The target is a bacterial YdhG-like domain-containing protein.

Target sequence: MPASTVTEYLAALSAERRDALNEVRRGINRALPPGYQEGIQFGMISWFVPLDTYPAGYGGNPKQPLTLISLASQKSYMALHMICFYGQPGLLEWFKAQYAKSGKKLDMGKGCLRFKTLPELALDVVESTVARLPVSEYIAGYQAMRDAMGKGKAKPAAKTRTPAKKTPARQKVSRVTSK

Starting binder sequence: ESFEEFAEQIYDYVATEMRFYYALYSEEEDEDELKADLKELVEFFEDRLGDLGGDEDAEEKFKKAMTKAIKDIFRQ

This is the structural model for those sequences.
């Protein structure tokens, strides 16, 4: 059964994992701008924008609050799932630059920052990152991304309605890697 | 049953994130790199389901659904 509270989540962990996750939680809670809540989303410790503040929710689901960042203990590692990058232009590049300055090795795939022990994590960089995202700015960036993608990603109407208006600027791709 | 509902919430979350990722990076990344990136995301949440006591059937159902979602994204 998945945990329904942060306390239940932590109680199921080893003492070492609980202590490490609690230090990360303390750093995030200290650094977060006002208006976010801590709880459980998707079986992970999560910080999110309450539905009272942003009723549209994550992915247009009014039952799922807009997530900022999640923290999990996996079998062989701990992870921060940093959803906050999606809709915040330049934030990922800024984060990587700050992380490089920390001297710690960045083990990150697609918003999932992995660490096996607390000292491996540049927690101060994580704190600095979330501190840059007041709730209103995070919502605005997220909403702008959704608007740019078009409403309802399950709606293929844009592809069936206007083939002639497409600009033929599409090309194979330039290489851009986050690792 | 309630574990199945939880797994469906994970599916909806991950499928949504995959579409955001595709929308942001499809013009900037090689298609093979983008597929590998999406697969890595799926593996993260597959591990979450296993760690939460998902059985082999729930994990296989999730993996099948995510494989189809990736194919649908690239079908255009």
């Amino acid at each position: 059964m998945p945990a329904s509270t942060v306390t239940e989540y932590l109680a199921a962990l080893s003492a070492e994992r609980r202590d490490a996750l609690n230090e990360v939680r303390r750093g995030i809670n200290r650094a977060l701008p006002p208006g976010y809540q801590e709880g459980i989303q998707f079986g992970m410790i999560s910080w999110f924008v309450p539905l009272d503040t942003y009723p549209a929710g994550y992915g247009g689901n009014p039952k799922q609050p807009l997530t900022l960042i999640s923290l999990a203990s996996q079998k062989s590692y701990m992870a921060l799932h940093m959803i906050c990058f999606y809709g915040q232009p330049g934030l990922l590049e800024w984060f990587k630059a700050q992380y490089a300055k920390s001297g710690k090795k960045l083990d990150m795939g697609k918003g999932c920052l992995r660490f096996k022990t607390l000292p491996e994590l540049a927690l101060d960089v994580v704190e600095s990152t979330v501190a840059r995202l007041p709730v209103s700015e995070y919502i605005a960036g997220y909403q702008a991304m959704r608007d740019a993608m078009g409403k309802g990603k399950a709606k293929p109407a844009a592809k069936t309605r206007t083939p002639a208006k497409k600009t033929p600027a599409r090309q194979k791709v330039s290489r851009v890697t986050s690792k | 049953e309630s574990f199945e509902e939880f797994a469906e919430q994970i599916y909806d979350y991950v499928a949504t994130e995959m579409r955001f990722y595709y929308a942001l990076y499809s013009e900037e990344e090689d298609e093979d790199e983008l597929k590998a990136d999406l697969k890595e995301l799926v593996e993260f949440f597959e591990d979450r389901l296993g760690d939460l006591g998902g059985d082999e059937d729930a994990e296989e159902k999730f993996k099948k659904a995510m494989t189809k979602a990736i194919k649908d994204i690239f079908r255009q």

None of these binders was made or tested; all structures and binding effects are predictions.

With L24I, S26F and E40L, predicted binding held steady. In the binder's first helix, I24 only grazed target Y86 and M145, which leucine had rested against, and position 26 made no lasting contact either way. In the second helix, L40 gave up a salt bridge to target R114, apparently at little net cost. The starting design remained the reference.

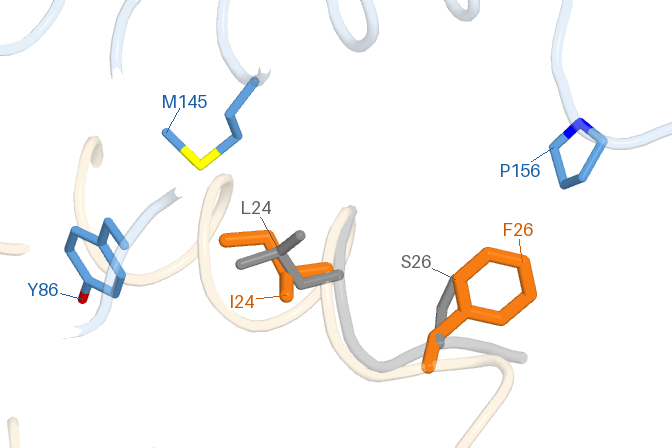
L24I and S26F with target Y86, M145 and P156; close-ups show old side chains in gray, new ones in orange and target residues in blue. Only one of the repeated predictions is pictured each time, with dashes for its possible hydrogen bonds; the text counts only contacts that most of the models share.

The Y21H variant was predicted to bind about as tightly as the reference. Histidine kept the first helix's contact with target K110 and hydrogen-bonded to target Y86, where tyrosine had simply packed. The pose shifted and binder D37 lost its salt bridge to K110, so gains and losses may have cancelled.

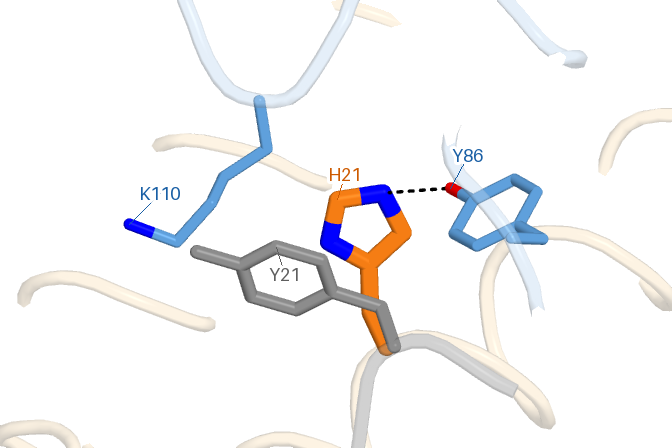
Y21H with target Y86 and K110.

E31D left the modelled binder no more or less sticky toward the target. Neither acid at this second-helix position made a lasting contact, which probably explains why shortening it mattered little despite a shift in pose.

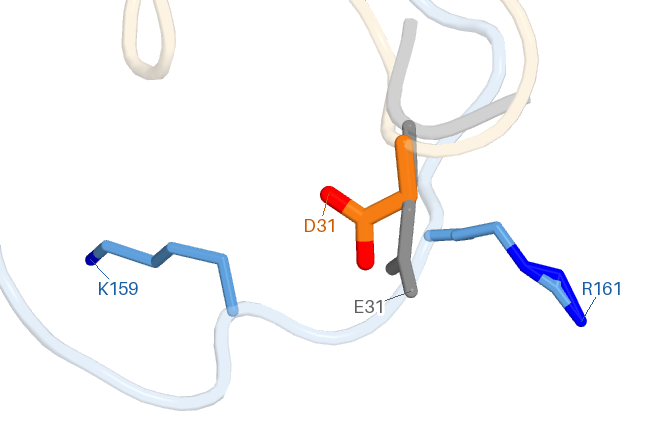
E31D with target K159 and R161, the old binder laid onto the new pose.

D51N neither helped nor hurt computed binding. The second-helix aspartate had hydrogen-bonded to the backbone of target K75, and asparagine bonded to neighboring Q74 instead. A neutral polar group seemed to serve this loop as well as a charged one.

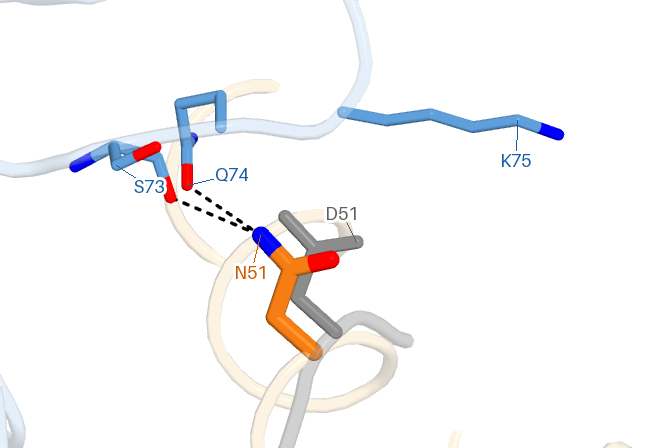
D51N with target S73, Q74 and K75.

After E40D, predicted binding remained comparable. The shorter acid lost the salt bridge to target R114, while in the shifted pose binder E17 gained a hydrogen bond to target Y58, and binder R48 to target Y9 and the S73 backbone. As with E40L, the bridge looked dispensable.

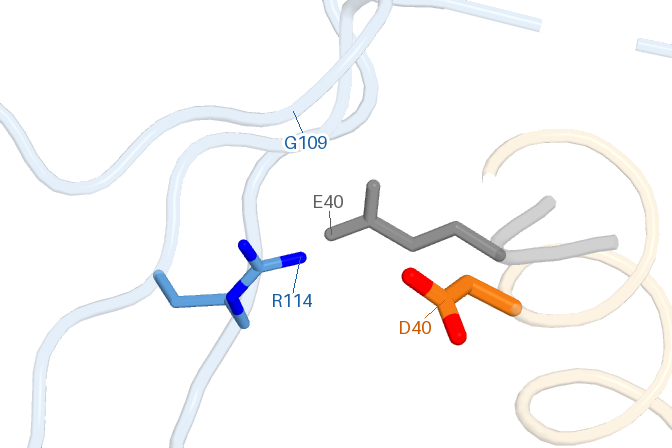
E40D with target G109 and R114.

A23I, E31R and E40K together were expected to weaken binding greatly, and the variant had no reliable placement on the target. Binder A23 had touched target M149, and E31 had been free. Lysine at 40 would put a positive charge near target R114, a plausible source of repulsion, but no single substitution could be blamed.

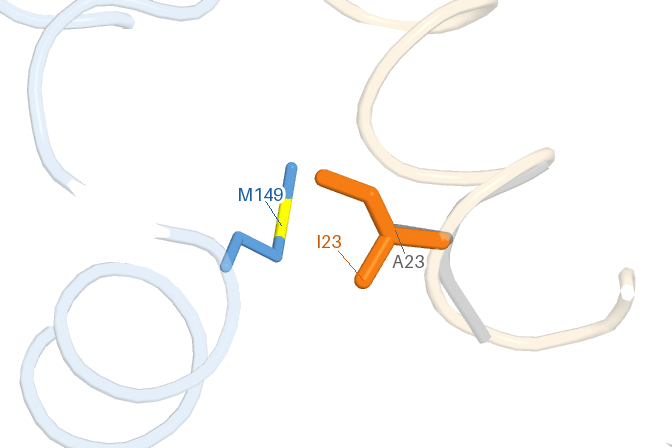
A23I with target M149, the variant laid onto the earlier design's pose.

With F20D, modelled binding was essentially unchanged. The first-helix phenylalanine had lain among target Y58, Y142, M145, R146 and M149. Aspartate retained the M145 contact and formed a salt bridge to R146, suggesting that charge pairing could make up for lost aromatic packing here.

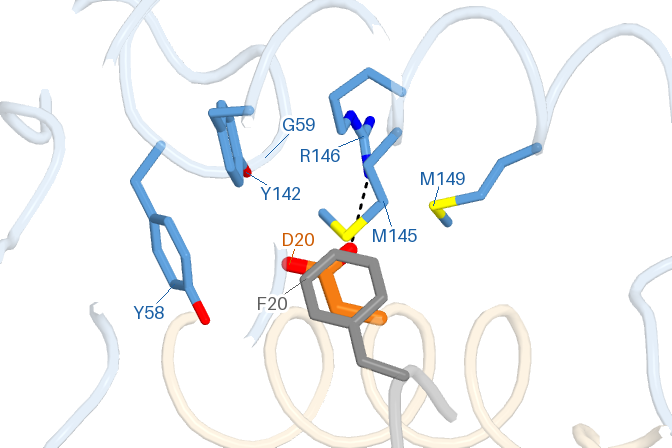
F20D with target Y58, Y142, M145, R146 and M149.

The variant carrying F6V, D30I and E33R was predicted to bind far less tightly than the reference, and its position was uncertain. Valine removed a first-helix ring that had covered target P2, F42 and G43. Binder D30, in a loop, and E33, in the second helix, had no lasting contacts, but replacing them removed negative charge from a binder facing several basic residues. Either effect could have contributed.

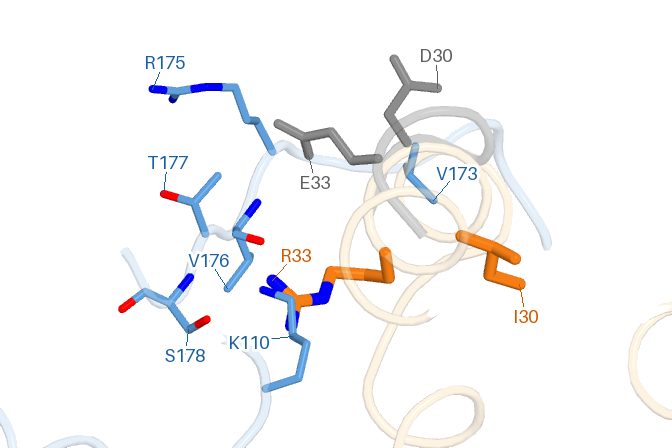
E33R and D30I with target K110, V173 and R175 to S178, the variant laid onto the earlier design's pose.

A23Y made the modelled binder stickier and became the reference. Alanine had reached only target M149, whereas tyrosine extended from the first helix to A154 and K155 as well. Its broad ring probably covered surface that a methyl group left open. The pose also shifted, adding hydrogen bonds from binder E17 to target Y58 and from binder R48 to the target's S73 backbone.

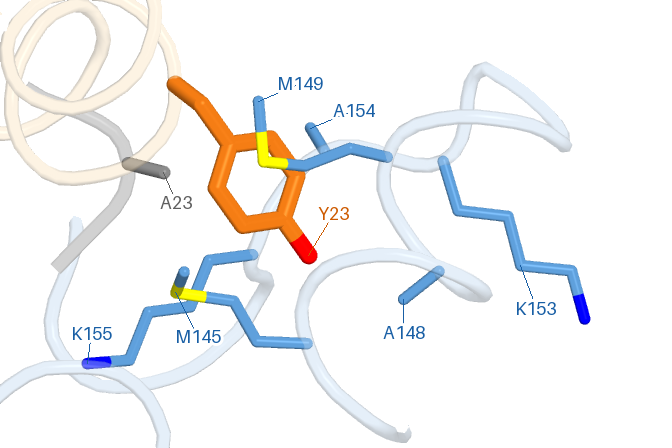
A23Y with target M145, A148, M149, K153, A154 and K155.

I10V, Y13E and Y21P hurt computed binding badly, leaving no dependable pose. All lay in the first helix, where I10 had touched target F42, Y13 had met F42, Y58 and I83, and Y21 had engaged K110. Proline tends to break helices, and glutamate would bring charge into largely nonpolar surroundings, though these effects were not separated.

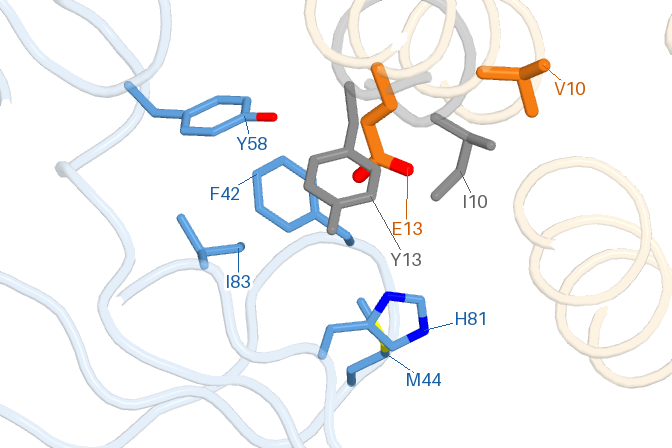
Y13E and I10V with target F42, M44, Y58, H81 and I83, the variant laid onto the earlier design's pose.

After Y23D, predicted binding deteriorated. Aspartate still touched target M149 but no longer reached A154 or K155, and binder Y25 lost contact with target K110. A short, charged side chain seemed a poor replacement for a ring beside methionine.

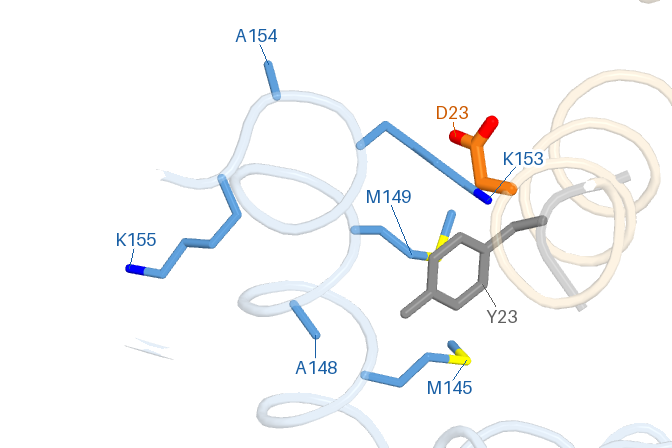
Y23D with target M145, A148, M149, K153, A154 and K155.

Y23I was expected to weaken binding. Isoleucine likewise kept only the contact with target M149. Hydrophobic character alone therefore seemed insufficient, and tyrosine's advantage over alanine, aspartate and isoleucine probably lay in its reach and flat surface.

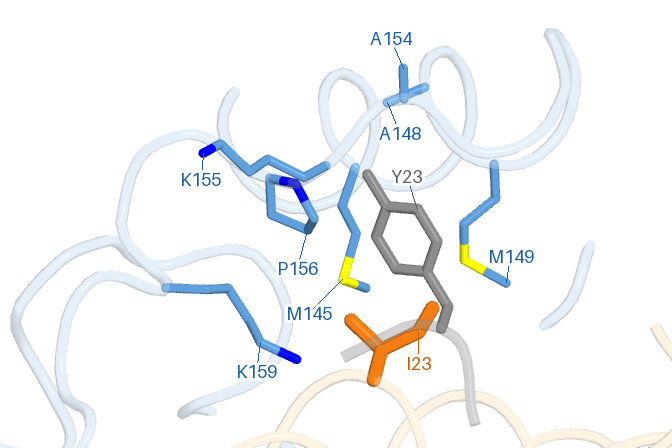
Y23I with target M145, A148, M149, A154, K155, P156 and K159.

With E27S, E40R and F44Y, predicted binding weakened. Binder position 27 only brushed target K155 before and after, but R40 replaced the salt bridge to target R114 with a like charge. In the second helix, F44 had nestled among target M44, Q74, Y77, A79 and H81; tyrosine kept only Q74, and binder R48 lost its hydrogen bonds to the target's G43 and S73 backbones. Repulsion and a poorly accommodated hydroxyl were both plausible causes.

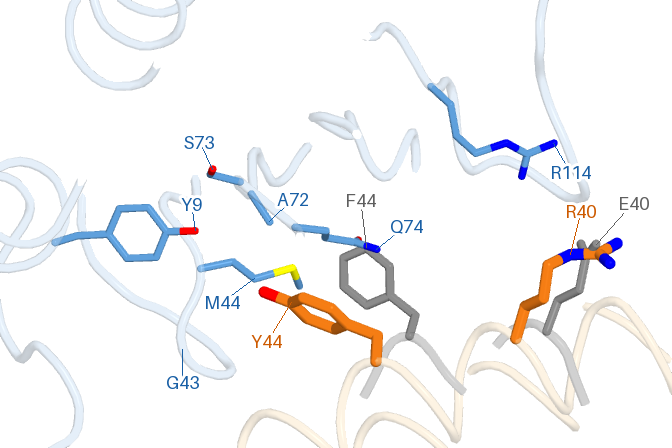
F44Y and E40R with target Y9, G43, M44, A72, S73, Q74 and R114.

The variant with Q9E, Y21A and A69T was predicted to bind more tightly and became the reference. Binder E9, like the glutamine before it, only skimmed target F42 and Q64, and position 69 in the third helix stayed off the interface. A21 gave up tyrosine's contacts with target K110, while the shifted pose let binder Y13 hydrogen-bond to target H81. These contacts did not clearly explain the gain.

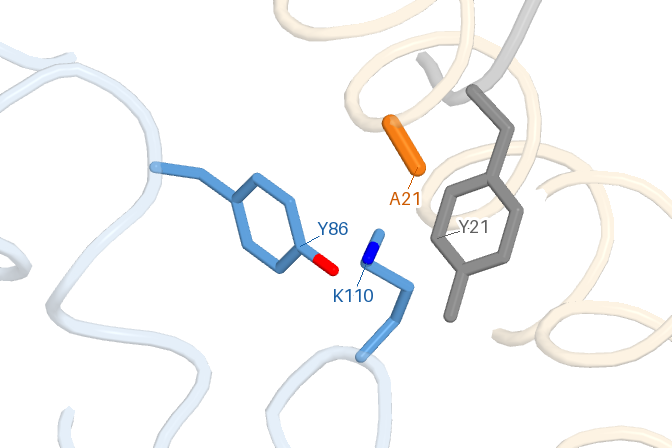
Y21A with target Y86 and K110.

E8Q, I10T and L52Y together made the modelled binder stickier, and all were carried forward. Binder position 8 had no lasting contact, T10 touched target F42 more lightly than isoleucine had, and Y52 in the second helix kept leucine's contact with target P2. Binder Y13 gained contacts with target Q64 and I83 and a hydrogen bond to T67, so the benefit may have come from repositioning the first helix.

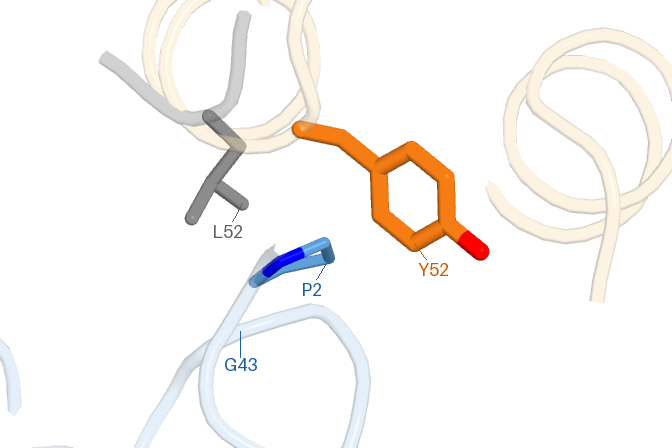
L52Y with target P2 and G43.

D12K, F20E and D47E helped computed binding and gave a new reference. Binder E20 kept most of phenylalanine's packing while adding hydrogen bonds to target Y58 and Y142 and a salt bridge to R146; its extra length over aspartate may have allowed both roles. Binder E47, in the second helix, traded a hydrogen bond with target Q74 for one with the K75 backbone. Binder K12 only grazed target N61, while binder E9 gained a hydrogen bond there and a salt bridge to target K63. The credit could not be divided.

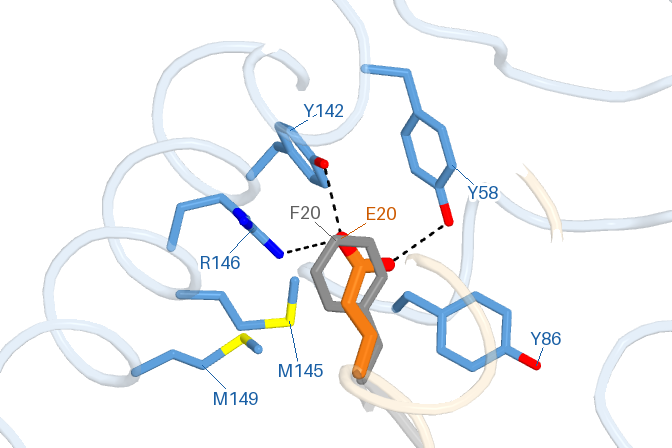
F20E with target Y58, Y86, Y142, M145, R146 and M149.

After Y13G, predicted binding remained comparable, and the reference kept tyrosine. Glycine lost the ring's packing against target F42, Y58 and I83 and its hydrogen bond to T67. New contacts from binder F6 to target G43 and binder T16 to target G59 may have compensated, but hardly explained why so large a loss was tolerated.

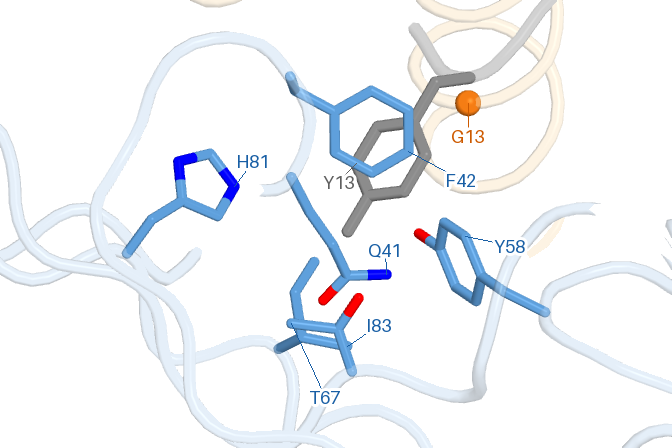
Y13G with target Q41, F42, Y58, T67, H81 and I83.

E29F, F44Y and R48K were expected to weaken binding greatly. In the binder's loop, F29 exchanged a salt bridge with target K110 for contacts with V176 and T177. Binder Y44 lost target A72, A79 and C112, and binder K48 kept a hydrogen bond to target Q74 but lost M44 and the G43 backbone. Lysine offers fewer hydrogen-bond donors than arginine, and tyrosine again seemed to fit poorly, though neither was tried alone.

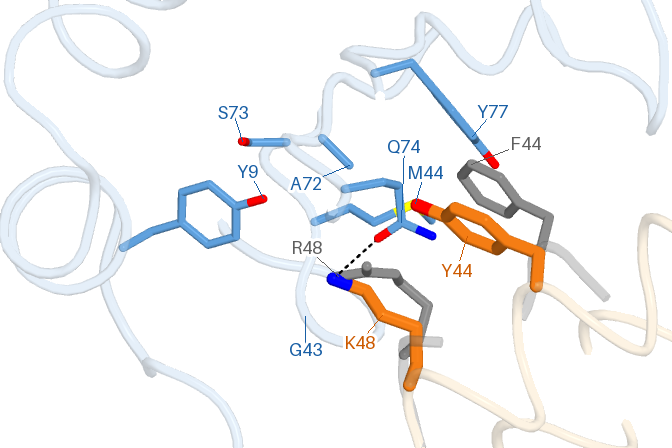
F44Y and R48K with target Y9, G43, M44, A72, S73, Q74 and Y77.

The best design combined E8Q, Q9E, I10T, D12K, F20E, Y21A, A23Y, D47E, L52Y and A69T. Its interface was modelled with confidence, and its predicted binding was far better than that of the starting design.

Final binder sequence: ESFEEFAQETYKYVATEMREAYYLYSEEEDEDELKADLKELVEFFEERLGDYGGDEDAEEKFKKAMTKTIKDIFRQ

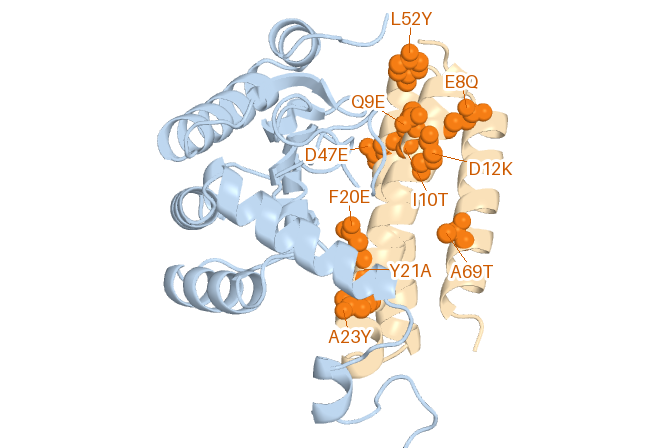
The final complex, with the target in pale blue, the binder in pale orange and side chains that differ from the start as orange spheres.

The predictions favored a binder that met this target with two helices, mixing aromatic packing with well-placed acids. On the first helix, the clearest preference was tyrosine at 23, which finally lay against target M145, A148 and M149; smaller side chains did less well. Glutamate suited binder position 20, beside target Y58, Y142 and R146, and position 9, beside target N61 and K63, although both arrived with other substitutions. Binder E17, never varied, hydrogen-bonded to target H81 and Y86, and binder F6 rested on target F42. Large rings at binder positions 13 and 21 appeared optional.

On the second helix, the predictions favored keeping phenylalanine at 44, among target M44, A72, A79 and C112, and arginine at 48, bonded to target Q74 and the G43 backbone. Binder acids at 27, 29, 37 and 40 paired with target K155, K110 and R114, though the bridges from 37 and 40 could be lost with little net effect. The substitutions to avoid, on the evidence of combined changes only, were a positive charge at 40, tyrosine at 44, lysine at 48, valine at 6 and proline within the first helix.